Designing a minibinder for a putative Cytophagales histidine kinase

The starting design is a 63-residue minibinder that lays two helices against its target, a putative histidine kinase acting on RcsB, from Cytophagales (possibly just one domain of it). All structures and binding effects here are computed, not measured.

Target: MVKKILLADDSPVIQTLSKKIFQGQGYEIKGIKTGTKVLEEIEKNDYDVVILDIILPGADGMELAREIRGFKDKKKADIPIIAISGNYKNYSKSDFDEVGINEYLIKPLDYDALVNAVKKHTQ

Starting design: GMTPREEAERATRKAKDSLRTALRNMPFIEASGDPGFLADIAYLLGQELEEMYREELRWRASQ

The predicted pose of the binder on its target:
Amino acid sequence: MVKKILLADDSPVIQTLSKKIFQGQGYEIKGIKTGTKVLEEIEKNDYDVVILDIILPGADGMELAREIRGFKDKKKADIPIIAISGNYKNYSKSDFDEVGINEYLIKPLDYDALVNAVKKHTQ
Amino acid sequence: GMTPREEAERATRKAKDSLRTALRNMPFIEASGDPGFLADIAYLLGQELEEMYREELRWRASQ
């Protein structure tokens, strides 16, 4: 069965690179550019992993992760979350663990690292 | 909302992040064998640089 990625990031370059790379790896990938649609998208559709920009227009990515973990549907509440962040805030590993983030990567993105993180949580 | 200065700073930060990400992954972009892919990335970078320029002008006009 084809694995599905939800990517939440406002960068058109990151959206385009991610789609090309992950489609070439056999994934389905849906991109959204605002944080306000993340919860609705997860409620309405089944995803195997979420790639979430922590600094995203319209929402606090740390709070979004906490809200995802609060879903009544356990499959959706337990979805793997890979955070990506710039250099504007430093979060500790315990900060990510507390909200249920499974891995994090620092921008500028290294797509080898991102592919490995996605494979780790979808295979 | 954001001030004109904050909008200009956000546009600059976004353009810098996109440029750095594209450069970091240029071997993949080049190795794809798809000239449309390189062109798409170049076009998107150009649009972000233009946004950065336009927001800078908007902020200067607001002084």

On the binder's first helix, S18 hydrogen-bonds to target S11, while R20, R24 and N25 follow target P108 to Y111. Binder F28, I29, F37, I41, L44 and L45 cover the target helix spanning P12 to I21, and binder D34 forms a salt bridge with target K20.

1. Problem: What does K14R/R20E do to the starting design? Solution: Predicted affinity rises, making this mutant the running best. Binder K14 only grazed the target, whereas R14 rests against target D10 and S11. Binder position 20 touches target P108 with either charge. Arginine's reach toward the acidic loop may help, but the two changes are not tested separately.

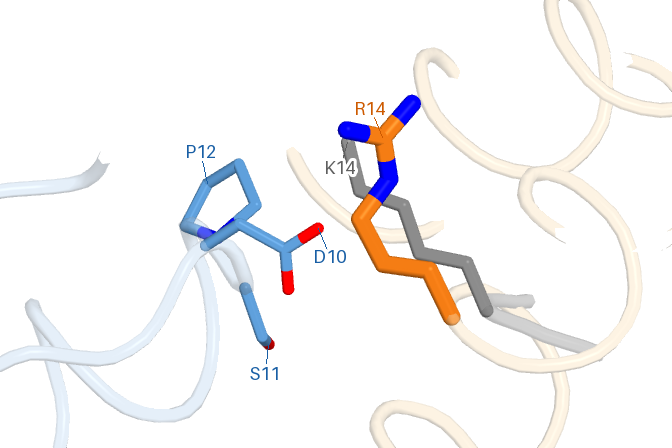
K14R near target D10, S11 and P12, with the old side chain gray, the new one orange and target residues blue. Throughout, dashed lines are the polar contacts of just the one model drawn; a bond that most other predictions lack is treated as absent in the text.

2. Problem: How does F28W fare against the running best? Solution: It gives a predicted gain and is kept. Binder F28 lay against target K20 and I21. Tryptophan retains target I21, reaches Q25, Y111 and V115, and hydrogen-bonds to D112. Its larger ring, which carries a hydrogen-bond donor, seems to bridge the target helices better.

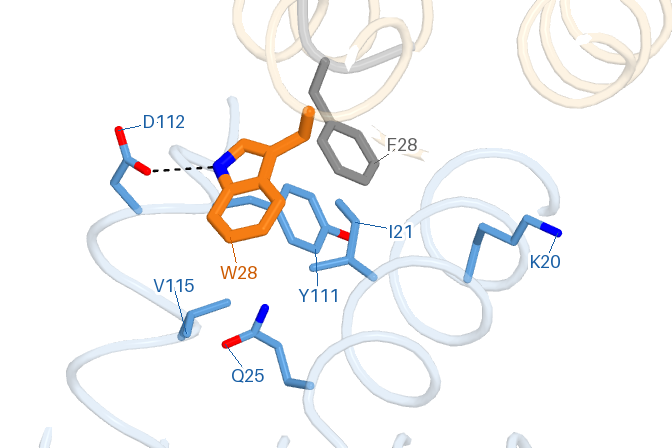
F28W among target K20, I21, Q25, Y111, D112 and V115.

3. Problem: What follows from the charge reversal E50R? Solution: Predicted affinity holds about level, and the running best stands. Neither side chain at this second-helix position steadily touches the target. The salt bridge from binder R10 to target D10 disappears without evident cost.

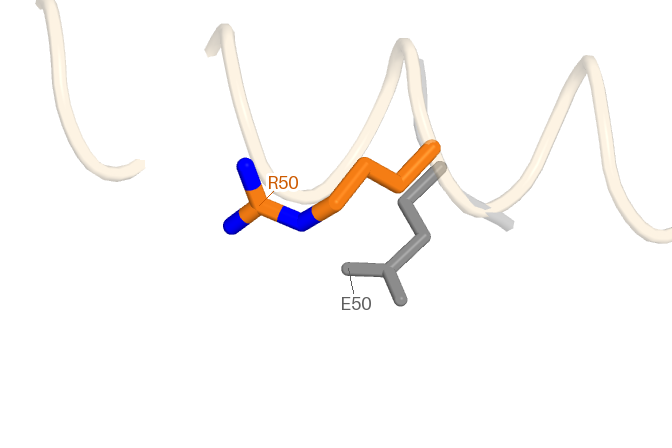
E50R, with no target residue near enough to draw.

4. Problem: What happens with R10V? Solution: The predicted loss is large, so the change is dropped. Short, uncharged valine cannot replace the salt bridge from binder R10 to target D10, and the binder sits differently. This first-helix position may help set its orientation.

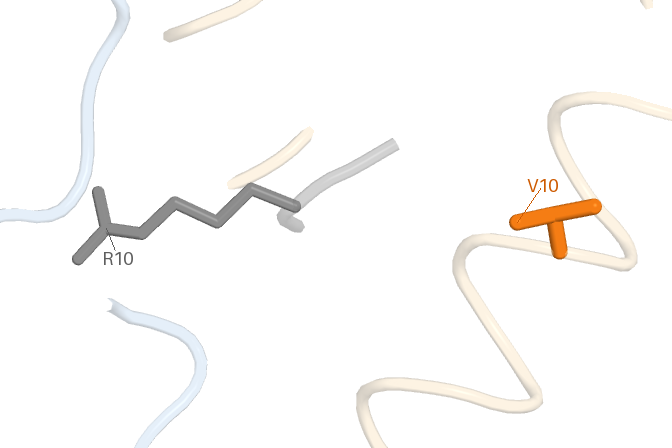
R10V, with the old binder laid onto the new pose and no target residue in drawing range.

5. Problem: How do the aromatic changes R14W/E20Y perform? Solution: Predicted affinity falls sharply, and neither is kept. The binder adopts another pose, with position 14 trading a hydrogen bond to the target D10 backbone for contact with target P108. Binder position 20, formerly against that proline, has no steady partner. Either change could be responsible.

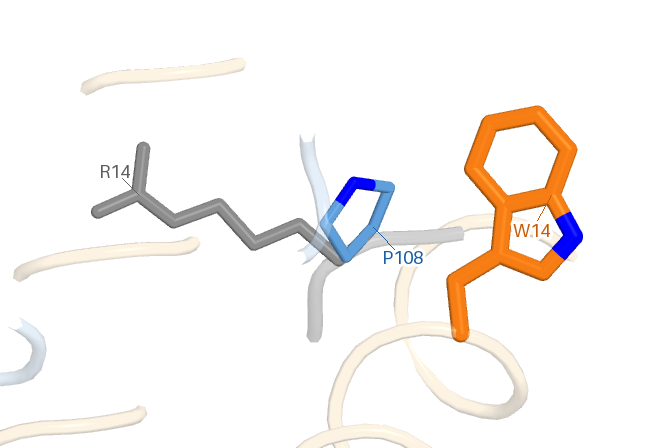
R14W near target P108, with the old binder laid onto the new pose.

6. Problem: What is the effect of R10H/R24L? Solution: The mutant is expected to be a stronger binder and becomes the running best. Binder H10 replaces the salt bridge to target D10 with a hydrogen bond and meets target P57. Binder L24 stays against target D110 but loses arginine's hydrogen bond to the target P108 backbone. Binder R14 now forms a salt bridge with target D10, perhaps a better arrangement, though neither change can be credited alone.

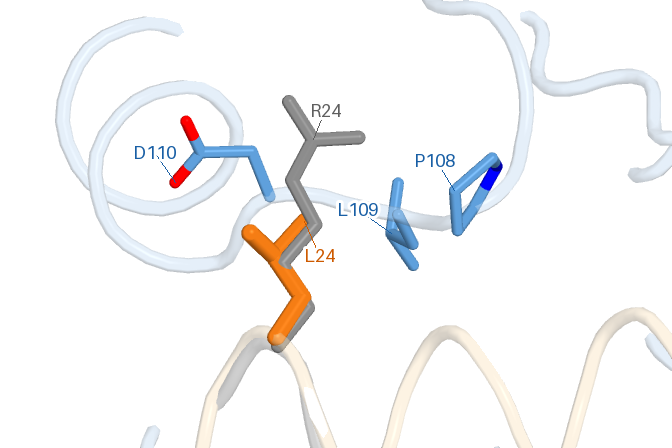
R24L beside target P108, L109 and D110.

7. Problem: Where does D17I/T21V lead? Solution: It brings a predicted loss and is set aside. Binder I17 only brushes target K107, where aspartate made fuller contact. Binder V21 touches target L17 and L109 but lacks the hydroxyl that bonded to the L109 backbone. Binder E48 also loses contacts with target S11 and V13. The missing polar interactions plausibly outweigh the added hydrophobic surface.

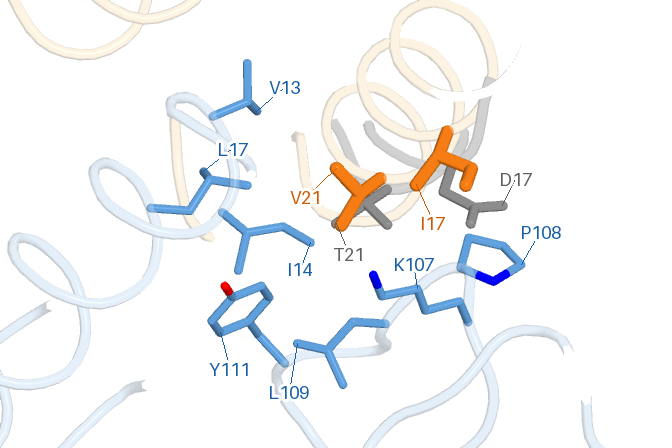
T21V and D17I, with target residues including L17, K107, L109 and Y111.

8. Problem: How does R14L/S32N compare? Solution: Predicted affinity falls, leaving the running best in place. Binder L14 still touches target D10 and S11 but cannot supply arginine's salt bridge or hydrogen bond. Binder position 32 nearly loses target K20, and binder W28 loses its hydrogen bond to target D112. Any of these may contribute.

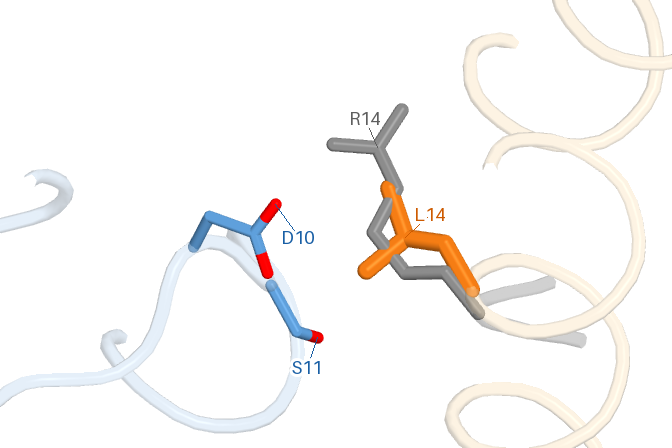
R14L beside target D10 and S11.

9. Problem: What comes of F37V? Solution: Little changes in predicted affinity, and phenylalanine stays. Its ring covered target T16, L17 and K20 from the second helix, while valine reaches only K20. The ring's extra contacts appear dispensable.

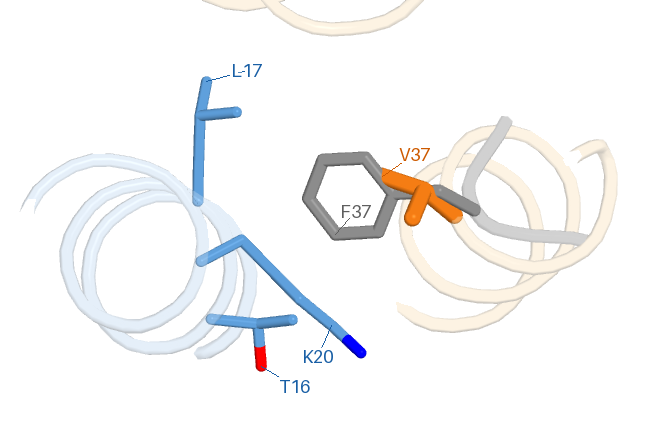
F37V near target T16, L17 and K20.

10. Problem: What does E48W do? Solution: It causes a large predicted loss and is discarded. From the second helix, binder E48 hydrogen-bonded to target S11 and the V13 backbone, at the start of a helix, where exposed backbone NH groups typically welcome a carboxylate. Bulky tryptophan probably suits this site poorly, but the mutant cannot be placed reliably, so its contacts are unknown.

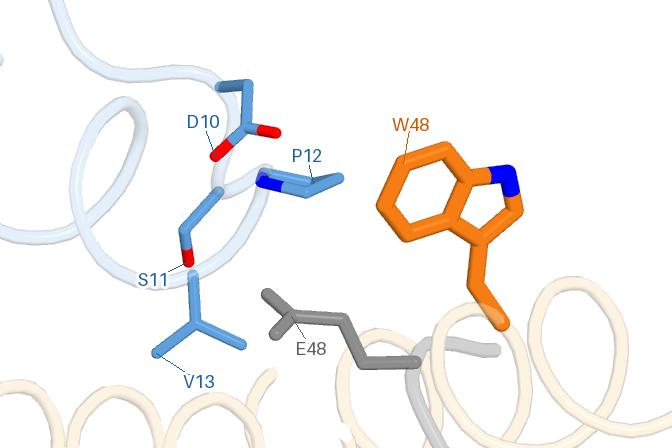
E48W laid onto the earlier design's pose, near target D10, S11, P12 and V13.

11. Problem: How does T21M turn out? Solution: This mutant is expected to be a much weaker binder, so threonine remains. Methionine extends to target V13, I14 and L17 but forfeits the hydrogen bond to the target L109 backbone. Valine also lost that bond, suggesting that this position prefers a small polar side chain.

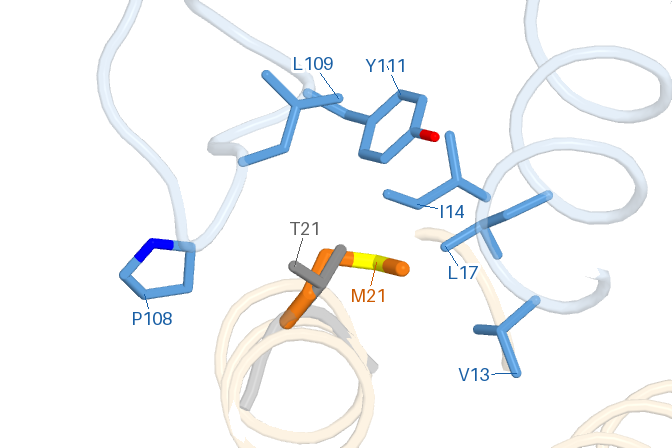
T21M among target V13, I14, L17, P108, L109 and Y111.

12. Problem: What results from S18F/L44P? Solution: Predicted affinity falls steeply, and both changes are dropped. Binder F18 lies across target S11, P12 and V13 without serine's hydrogen bond to S11. Binder P44 keeps target P12 but loses T16, and binder H10 releases target D10 and P57. Crowding by phenylalanine and helix distortion by proline are both plausible causes.

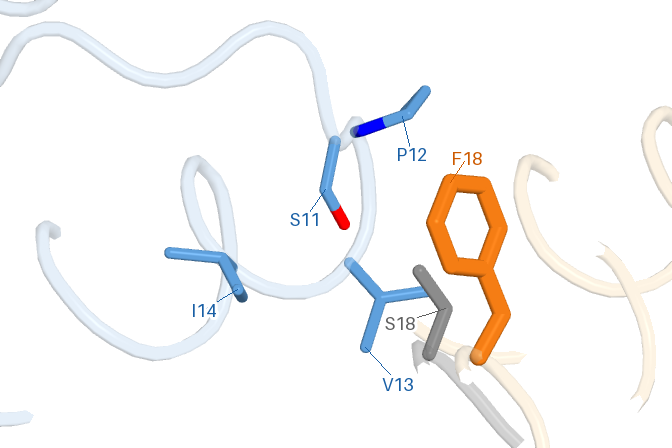
S18F beside target S11, P12, V13 and I14.

13. Problem: What about S18V/N25F? Solution: A large predicted loss rules the pair out. Binder V18 retains target V13 but cannot hydrogen-bond to S11. Binder F25 gains contact with target L17, I21 and D110 while giving up backbone hydrogen bonds to L109 and Y111. Binder H10 and R14 also lose hydrogen bonds to target D10, so the added bulk may displace the first helix.

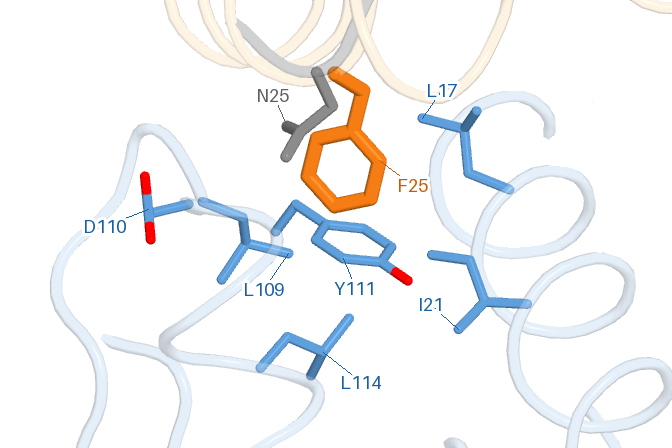
N25F among target L17, I21, L109, D110, Y111 and L114.

14. Problem: How does N25A fare? Solution: Predicted affinity rises, and the change joins the running best. Alanine gives up asparagine's hydrogen bonds to the target L109 and Y111 backbone and nestles against target L17 and Y111. Binder W28 gains contact with target Q25 and D112, and binder D40 pairs with target K20. A small nonpolar residue may improve the surrounding fit enough to repay the lost bonds.

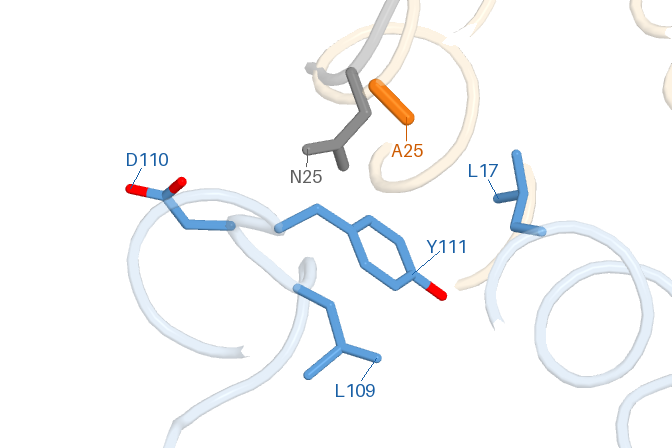
N25A beside target L17, L109, D110 and Y111.

15. Problem: What is the effect of M52A? Solution: Predicted affinity is essentially unchanged, and the change is not adopted. Neither residue makes lasting target contact from this second-helix position, which probably explains the tolerance.

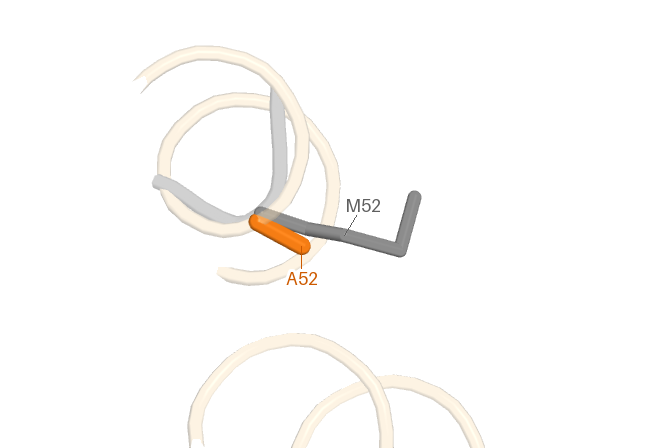
M52A, with no target residue close enough to show.

16. Problem: What happens with H10I/R14Q? Solution: The mutant is expected to be a weaker binder and is set aside. Binder H10 and R14 together engaged target D10, S11 and P57, while neither replacement holds a steady contact. Binder S18 also loses its hydrogen bond to target S11. Loosening this polar network is the likely cost.

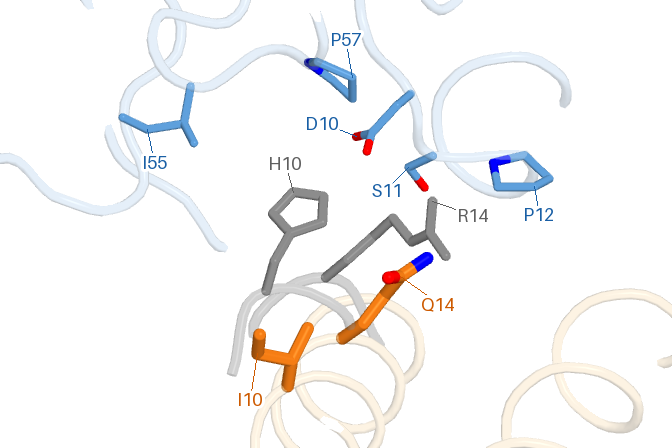
R14Q and H10I near target D10, S11, P12, I55 and P57.

17. Problem: How does F37Y compare? Solution: There is no clear predicted gain or loss, so the running best stands. Binder F37 here touches target L17, K20 and I21, whereas tyrosine keeps only K20. As with valine, the position appears forgiving.

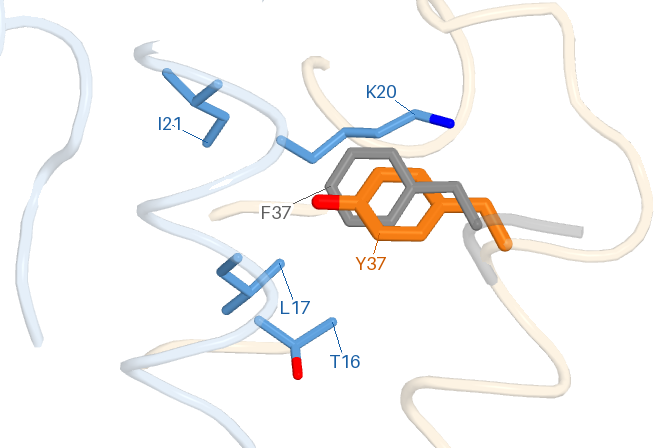
F37Y near target T16, L17, K20 and I21.

18. Problem: What does G36N do? Solution: Predicted affinity stays about the same, and glycine is retained. Neither residue steadily contacts the target, so this second-helix position probably contributes little to the interface.

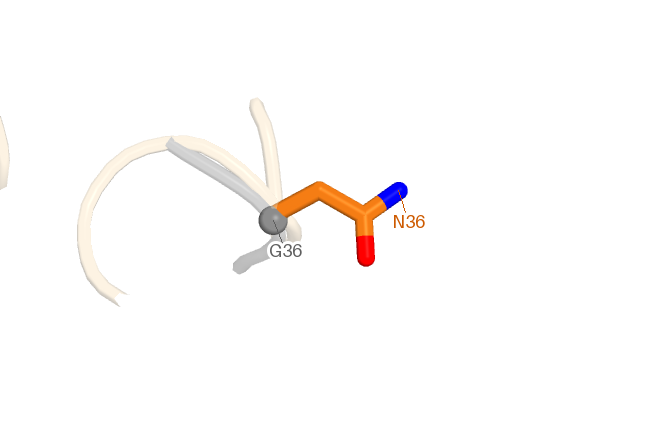
G36N, with no target residue within drawing range.

The overall best design carries R10H/K14R/R20E/R24L/N25A/F28W. It shows a large predicted gain over the start, and its interface is modelled with confidence.

Final design: GMTPREEAEHATRRAKDSLETALLAMPWIEASGDPGFLADIAYLLGQELEEMYREELRWRASQ

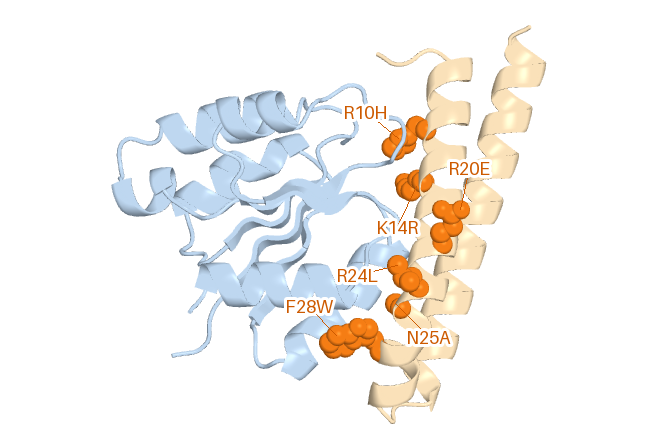
The final complex, with the target pale blue, the binder pale orange and side chains that differ from the start as orange spheres.

What does this target want from a binder? Around target D10 and S11, the predictions favor polar partners: histidine at binder position 10, arginine at 14, serine at 18 and glutamate at 48. In the middle of the interface they favor small side chains, with binder T21 bonding to the target L109 backbone and binder A25 fitting against target L17 and Y111. At binder position 28 they favor tryptophan, spanning target I21 to V115 across neighboring helices and bonding to target D112.

The favored design also keeps hydrophobic binder I29, I41, L44 and L45 along target P12 to L17, and acidic binder D34 and D40 beside target K20, though none is tested alone. Binder positions 36, 37, 50 and 52 tolerate the changes tried. The predictions argue against bulky residues at binder positions 21 and 48 and against stripping the polar partners from target D10. On the evidence of paired changes only, they also discourage large aromatic residues at binder positions 18 and 25 and proline at 44.